Design review of a minibinder against Holliday junction DNA helicase RuvB

The target is RuvB from Bacillales, possibly a single domain of it: MTEGLAREALTLLQVDPRGLDTIDQRLLTTIIASFRGGPVGLDTIAASIGEERETIEDMQEPYLLQIGFLQRTPRGRLVTDAAYEHLGLTKSE

The starting design is an 87-residue minibinder: MSRKERIRRFFELAEERVEPALKRAKELGYRGFYRRVKREKAEFESYFEELMEKEEATEKDEILLFAYYRRAFSPVIEFRREVRRAQ

Backbone model:
């Protein structure tokens, strides 16, 4: 895959420099703003952003876990320091 | 875990999520959806193979691979909604 083709693909998919789409960003910012960065259950997150749990599980979660922006814990999902840094946000204490 | 190891684990997860949708689409006669997802899945798989041949994968490679995955999986989401509505 050439660099030019890769850049075109990213532009067409309307993602930020780290590959996050609008729903990814809403998911992370909602967890931060409404749930203090977690832990929070996936059903609760889905309801809060107006998406189906299955959609988040299939479209958002795999990549966010992969790049370390989201963590699974026994008590739910947690947003990581890396995600805060990417979004330009500070942790709420 | 290395970036290539993460990419391989992601690829395995992605295959597990797409295959059932393809099987159901074929069984239910959703031919347009079946062909569309199959084509996009093939492109995703081809890019994955290309990445595994590299000595090292970059952050940009990982981002693009996931973009291909989302492209293949978007119609699966629409397919699931269509099937639920019909029931």
């Amino acid at each position: 895959m050439t660099e030019g083709l890769a850049r075109e693909a990213l532009t067409l998919l309307q993602v930020d420099p780290r590959g996050l789409d609008t729903i990814d960003q809403r998911l992370l910012t909602t967890i931060i703003a409404s749930f203090r960065g977690g832990p929070v259950g996936l059903d609760t997150i889905a309801a809060s952003i107006g998406e189906e749990r299955e959609t988040i599980e299939d479209m958002q979660e795999p990549y966010l876990l992969q790049i370390g922006f989201l963590q699974r814990t026994p008590r739910g999902r947690l947003v990581t320091d890396a995600a805060y840094e990417h979004l330009g946000l500070t942790k709420s204490e | 875990m290395s970036r290539k190891e993460r990419i391989r684990r992601f690829f395995e997860l992605a295959e597990e999520r797409v295959e059932p949708a393809l099987k159901r689409a074929k069984e239910l006669g959703y031919r347009g959806f079946y062909r569309r997802v199959k084509r996009e899945k093939a492109e995703f798989e081809s890019y994955f193979e290309e990445l595994m041949e590299k000595e090292e994968a970059t952050e940009k490679d990982e981002i693009l691979l996931f973009a291909y995955y989302r492209r293949a999986f978007s119609p699966v989401i629409e397919f699931r909604r269509e099937v639920r509505r019909a029931q």

The site combines an acidic group (target D21, D24, E52, E54 and D58), a largely nonpolar patch (target M59, P62 and Y63) and a loop carrying target R18. Binder helix 3 makes most of the starting contacts. All structures and binding outcomes here are computed, and none is measured. Each mutant is made from the best design so far, called the parent, which stays in place unless a replacement is stated.

1. The first mutant combines E59Y, F66M, R81I and R84K in helix 3. In the parent, E59 pairs with target R18, F66 rests on target Y63, R81 grazes target E51, E52 and T55, and R84 pairs with target E52 and E54. Introduce these changes and what you get is a decline in predicted binding. The mutant cannot be placed reliably, possibly because charge pairing suffers, but no single change can be blamed.

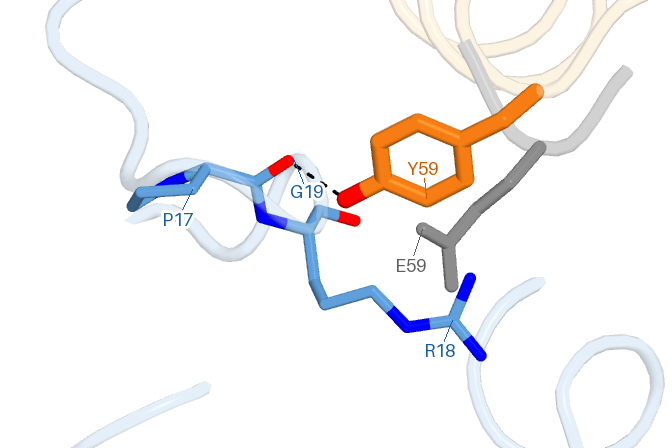
E59Y beside target P17, R18 and G19, with the old side chain gray, the new one orange and target residues blue. Only one of the repeated predictions is pictured each time, with dashes for its possible hydrogen bonds; the text follows the consensus of the predictions, so the two can differ.

2. R17P replaces a helix 1 arginine that forms a salt bridge with target D58. Owing to this change, the modelled complex weakens. No dependable binding position emerges. Proline removes the charge and lacks the backbone NH that a helix needs, and either could be responsible.

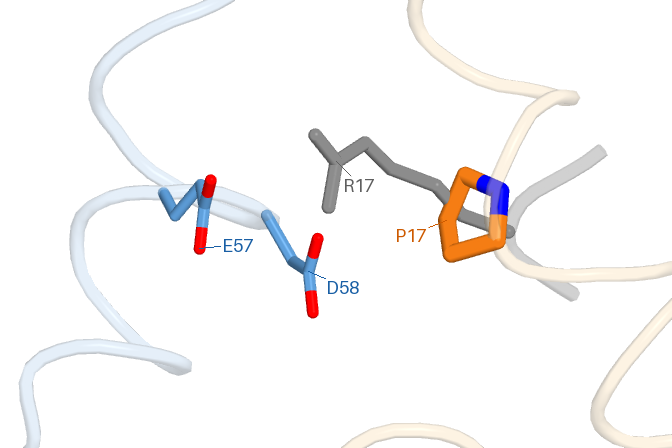
R17P beside target E57 and D58.

3. R9N changes a helix 1 residue with no lasting target contact. Under R9N, predicted affinity moves sharply upward, and the mutant becomes the parent. N9 makes no lasting contact either. Elsewhere, binder R71 comes against target R7 and binder R84 loses its salt bridge to target E54, which does not explain so large a gain.

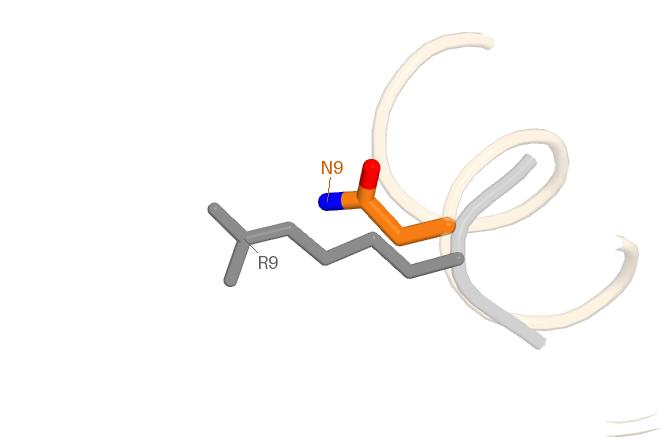
R9N, with no target residue close enough to draw.

4. L13D, A21G, E50R and F66N come together. Of the old residues, only F66 holds steady contacts, with target P62, Y63 and Q66. By the model's reckoning, this mutant is a stronger binder than the parent, and all four changes carry forward. R50 forms a salt bridge with target E8, which binder K60 releases, and the smaller N66 keeps only target Y63. Binder F10 also reaches that tyrosine, and binder E62 pairs with target R18. The new charge pairs may help, though no change is isolated.

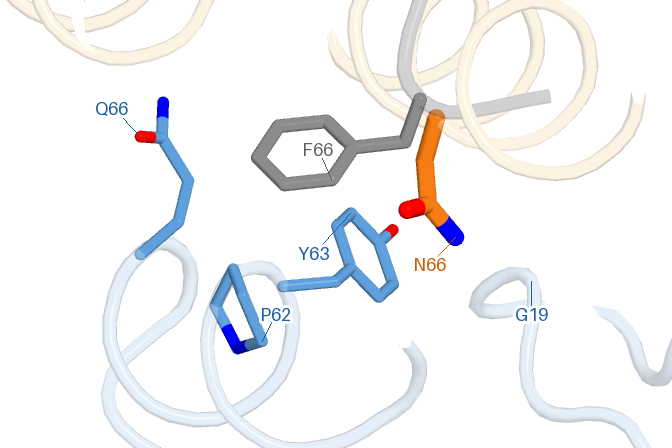
F66N beside target G19, P62, Y63 and Q66.

5. The next changes are R6Y, E43D, N66L and R84M. R6 and E43 only brush target Q66 and R7, respectively, while N66 lies against target Y63 and R84 pairs with target E52. The mutant is predicted to bind far less avidly than the parent. Its placement is uncertain. Methionine cannot replace the R84 salt bridge, which is one possible cause among several.

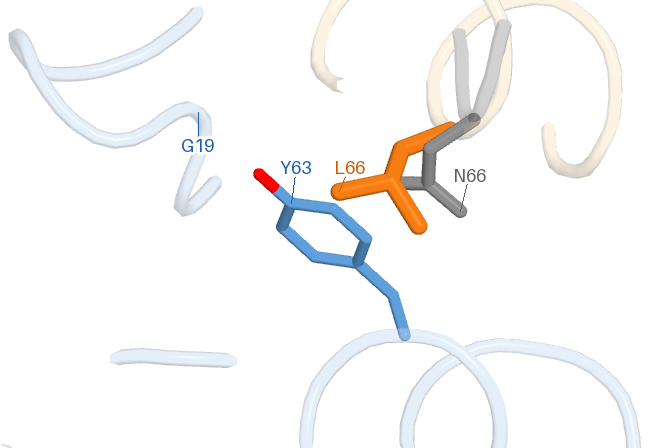
N66L laid onto the parent's pose, beside target G19 and Y63.

6. R50Q changes the helix 2 arginine paired with target E8. From what the model says, it likely diminishes binding greatly. The binder has no well-defined position. Neutral glutamine cannot form the salt bridge, but earlier designs dock with E50, so any need for this charge probably depends on the surrounding sequence.

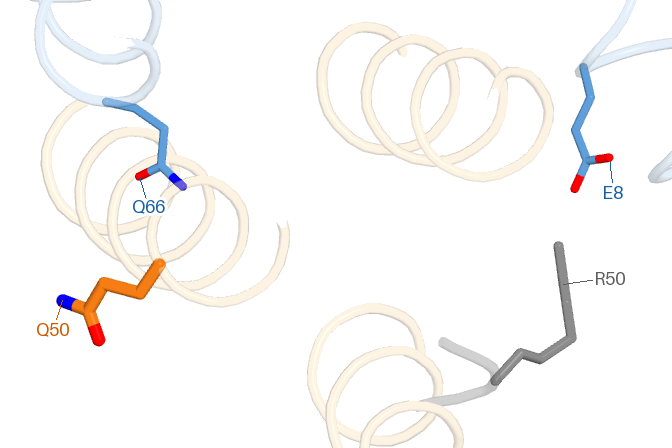
R50Q laid onto the parent's pose, beside target E8 and Q66.

7. E59F changes the helix 3 glutamate that lies along target R18 and pairs with its charge. Introduce E59F and what you get is a steep decline in predicted binding. No reliable complex emerges. The lost charge and the rigid, bulky ring are both candidate causes, and this mutant alone cannot separate them.

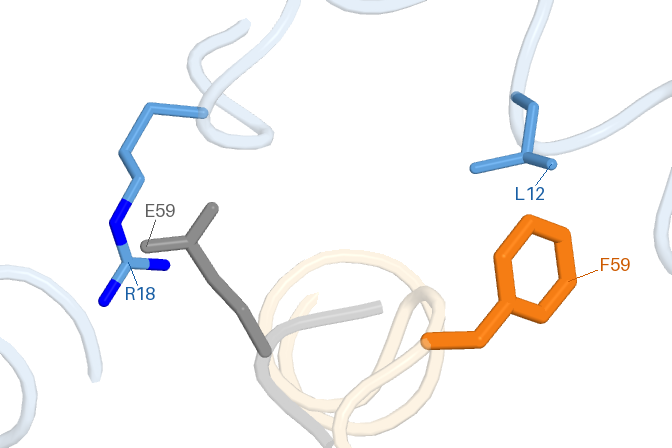
E59F laid onto the parent's pose, beside target L12 and R18.

8. Y47H replaces a helix 2 tyrosine that only skims target E8. Owing to Y47H, the modelled complex weakens greatly. The binder's position becomes unclear. So slight a contact does not explain this, and the tyrosine may instead support the binder's own fold.

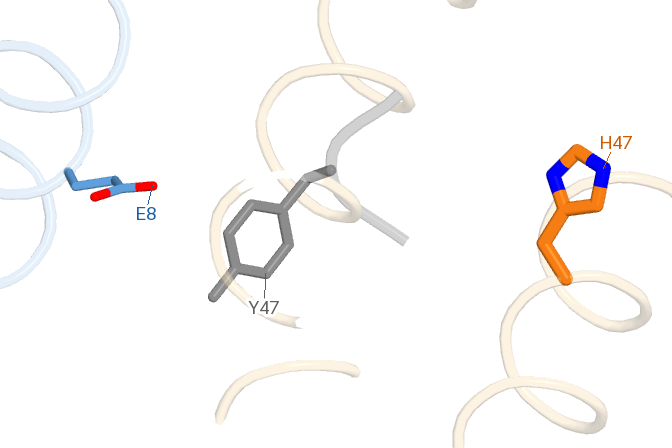
Y47H laid onto the parent's pose, beside target E8.

9. I63K changes a helix 3 isoleucine nestled against target loop residues R18 and G19. Under I63K, predicted affinity moves far downward. The model cannot settle on a docking. A likely reason is that lysine brings a positive charge into a close nonpolar contact next to target R18.

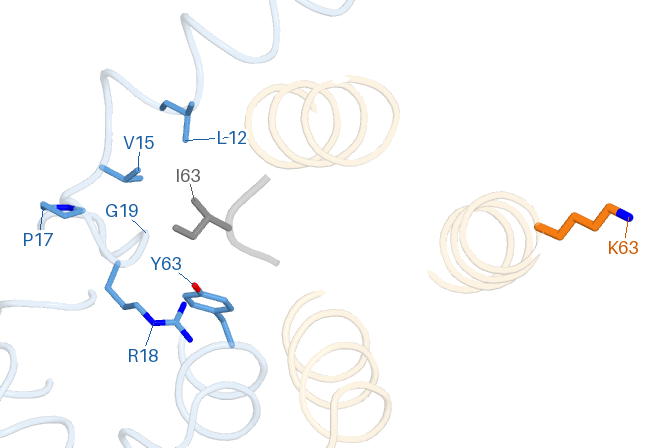
I63K laid onto the parent's pose, beside target L12, V15, P17, R18, G19 and Y63.

10. R17K, L64Q, Y68D and R80Y come together. R17 touches target D58 and P62, L64 touches target E8 and L12, Y68 touches target E8, and R80 forms salt bridges with target E54 and D58. By the model's reckoning, this is a much weaker binder than the parent. K17 pairs with target D58, but the other three new residues hold no steady contact. The binder shifts, gaining contacts at target E54, M59 and Q66 and losing others at target R7 and T11. The missing R80 salt bridges plausibly contribute.

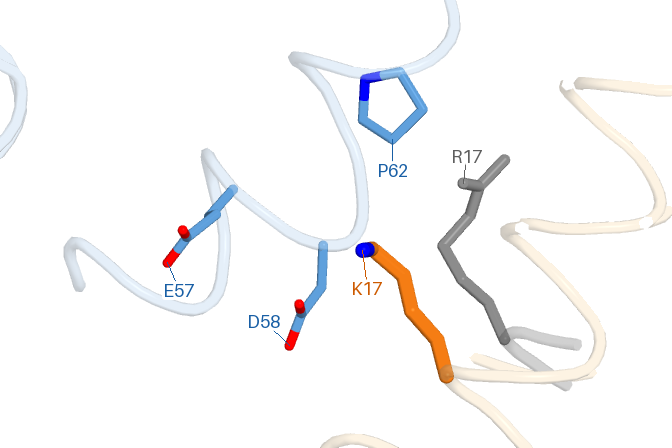
R17K beside target E57, D58 and P62.

11. E59Y, L64Y, R70N and R71Q all fall in helix 3. E59 pairs with target R18, L64 meets target E8 and L12, and R71 lies against target R7. R70 bridges target D21 and D24 and hydrogen-bonds to the backbone of target M59. The mutant is expected to bind far less avidly than the parent. It has no trustworthy placement. Short, neutral asparagine is unlikely to reproduce the R70 network, though the other changes may also cost.

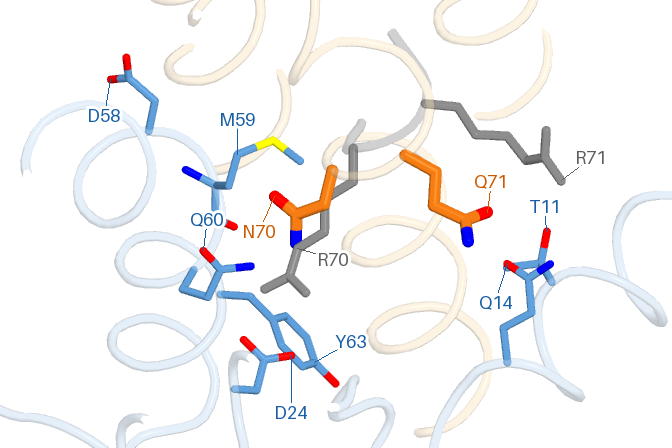
R70N and R71Q laid onto the parent's pose, beside target residues including T11, D24, D58 and M59.

12. E59Q, L64M, N66D and Y68L also alter helix 3. E59 contacts target R18, L64 target E8 and L12, N66 target Y63, and Y68 target E8. From what the model says, the combination likely diminishes binding greatly. The complex is too uncertain to show new contacts, so the cause remains unresolved.

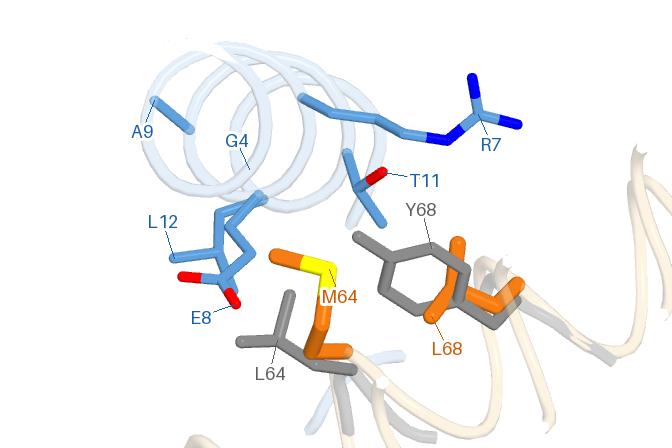
L64M and Y68L laid onto the parent's pose, beside target residues including R7, E8, T11 and L12.

13. This mutant carries F10L, R50E, R71A and S74A. F10 covers target P62, Y63 and Q66, R50 pairs with target E8, R71 meets target R7, and S74 grazes target M59. Introduce these and what you get is a decline in predicted binding. L10 loses target P62, while E50, A71 and A74 only brush the target. Binder R6 and Y69 gain contacts, but binder F73 leaves target D58 and M59, and binder I77 leaves target T55. Looser coverage of the nonpolar patch may be part of the cost.

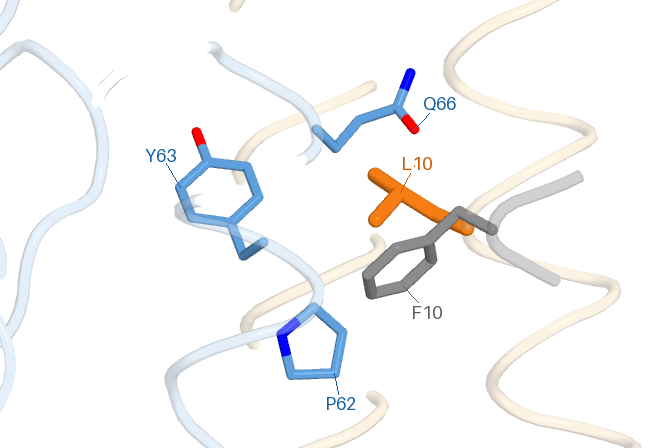
F10L beside target P62, Y63 and Q66.

14. L64E changes the helix 3 leucine lying against target E8 and L12. Owing to L64E, the modelled complex strengthens, and the mutant becomes the parent. E64 gives up target L12 and stays against target E8, placing like charges close together. These contacts do not explain the gain.

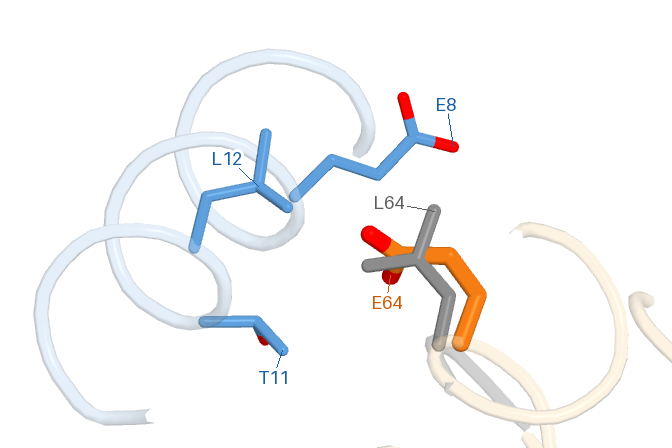
L64E beside target E8, T11 and L12.

15. R17Y, E62N, R70K and I77V come together. R17 touches target D58 and P62, E62 hydrogen-bonds to target Q66, R70 engages target D21, D24 and M59, and I77 rests on target T55 and M59. Under these changes, predicted affinity moves far downward. No clear docking results. Lysine keeps the charge of R70 but lacks its branched hydrogen-bonding group, which may matter, although it is not tested alone.

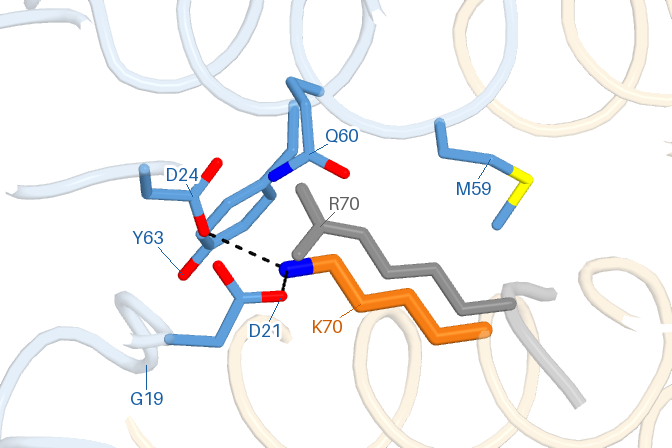
R70K beside target G19, D21, D24, M59, Q60 and Y63.

16. I63M returns to the isoleucine against target R18 and G19. By the model's reckoning, this mutant is about as good a binder as the parent, and the change is not kept. M63 retains both contacts and also reaches target L12 and P17. Taken with I63K, this suggests that nonpolar character matters more here than extra reach.

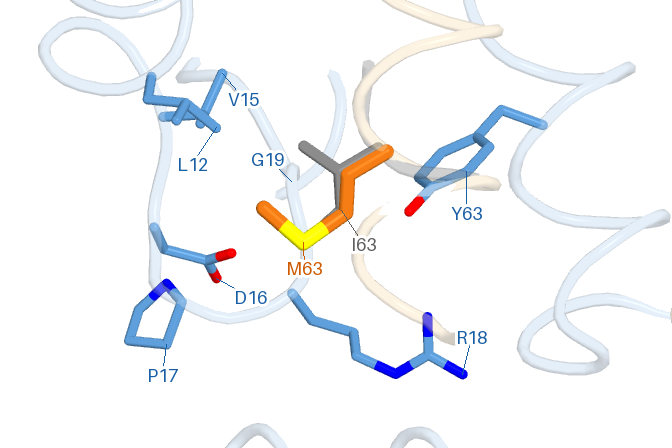
I63M beside target L12, Y63 and the loop from V15 to G19.

17. E59L again replaces the glutamate paired with target R18. The mutant is predicted to bind about as well as the parent, which stays. L59 rests on target R18 without a salt bridge, and binder R80 loses its close packing with target E54. The charge at binder position 59 thus seems dispensable in this parent. Ring shape may better explain E59F, though that mutant has L64 rather than E64.

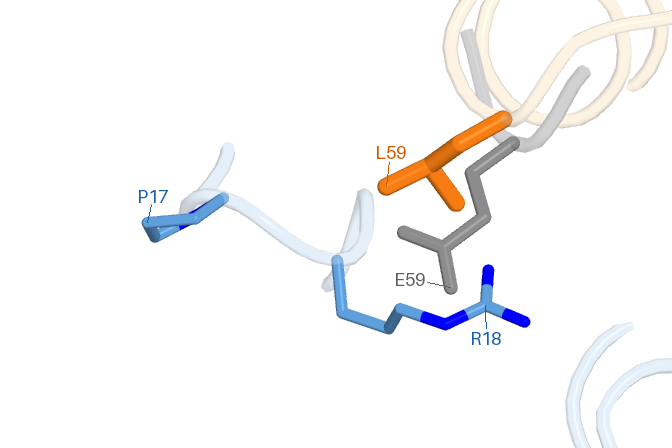
E59L beside target P17 and R18.

The best design is mutant 14, which carries R9N, L13D, A21G, E50R, L64E and F66N. It has a confidently modelled interface and is predicted to bind far better than the start.

Its sequence is: MSRKERIRNFFEDAEERVEPGLKRAKELGYRGFYRRVKREKAEFESYFERLMEKEEATEKDEIELNAYYRRAFSPVIEFRREVRRAQ

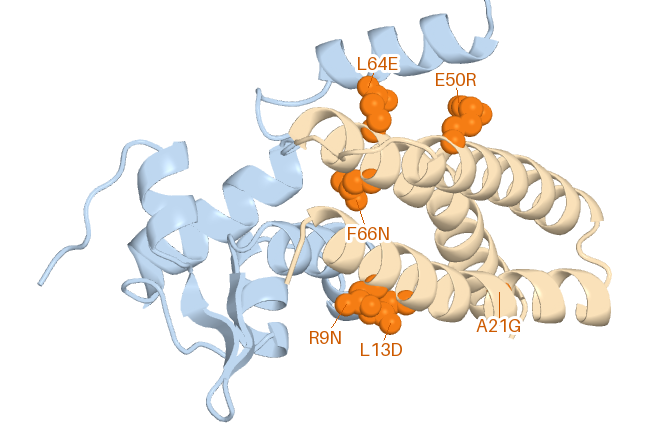
The final complex, with the target pale blue, the binder pale orange and side chains that differ from the start as orange spheres.

The predictions favor a binder whose helix 3 presents arginines to the target's acidic group: R70 to target D21 and D24, R80 to target E54 and D58, R81 to target E52, and R84 to target E54. Nonpolar side chains cover the neighboring patch, with binder F73 and I77 on target M59 and binder F10 on target P62 and Y63. These assignments rest on modelled contacts and combined changes, not on single substitutions.

At the target R18 loop, the predictions favor isoleucine or methionine at binder position 63 and glutamate or leucine at 59. They also favor binder N9 and E64, for reasons the contacts do not show. Binder Y47 and R50 are worth keeping, although neither is among the final design's steady contacts. The binder changes they argue against are proline at 17, histidine at 47, glutamine at 50, phenylalanine at 59, lysine at 63, and combinations that remove R70 or R80.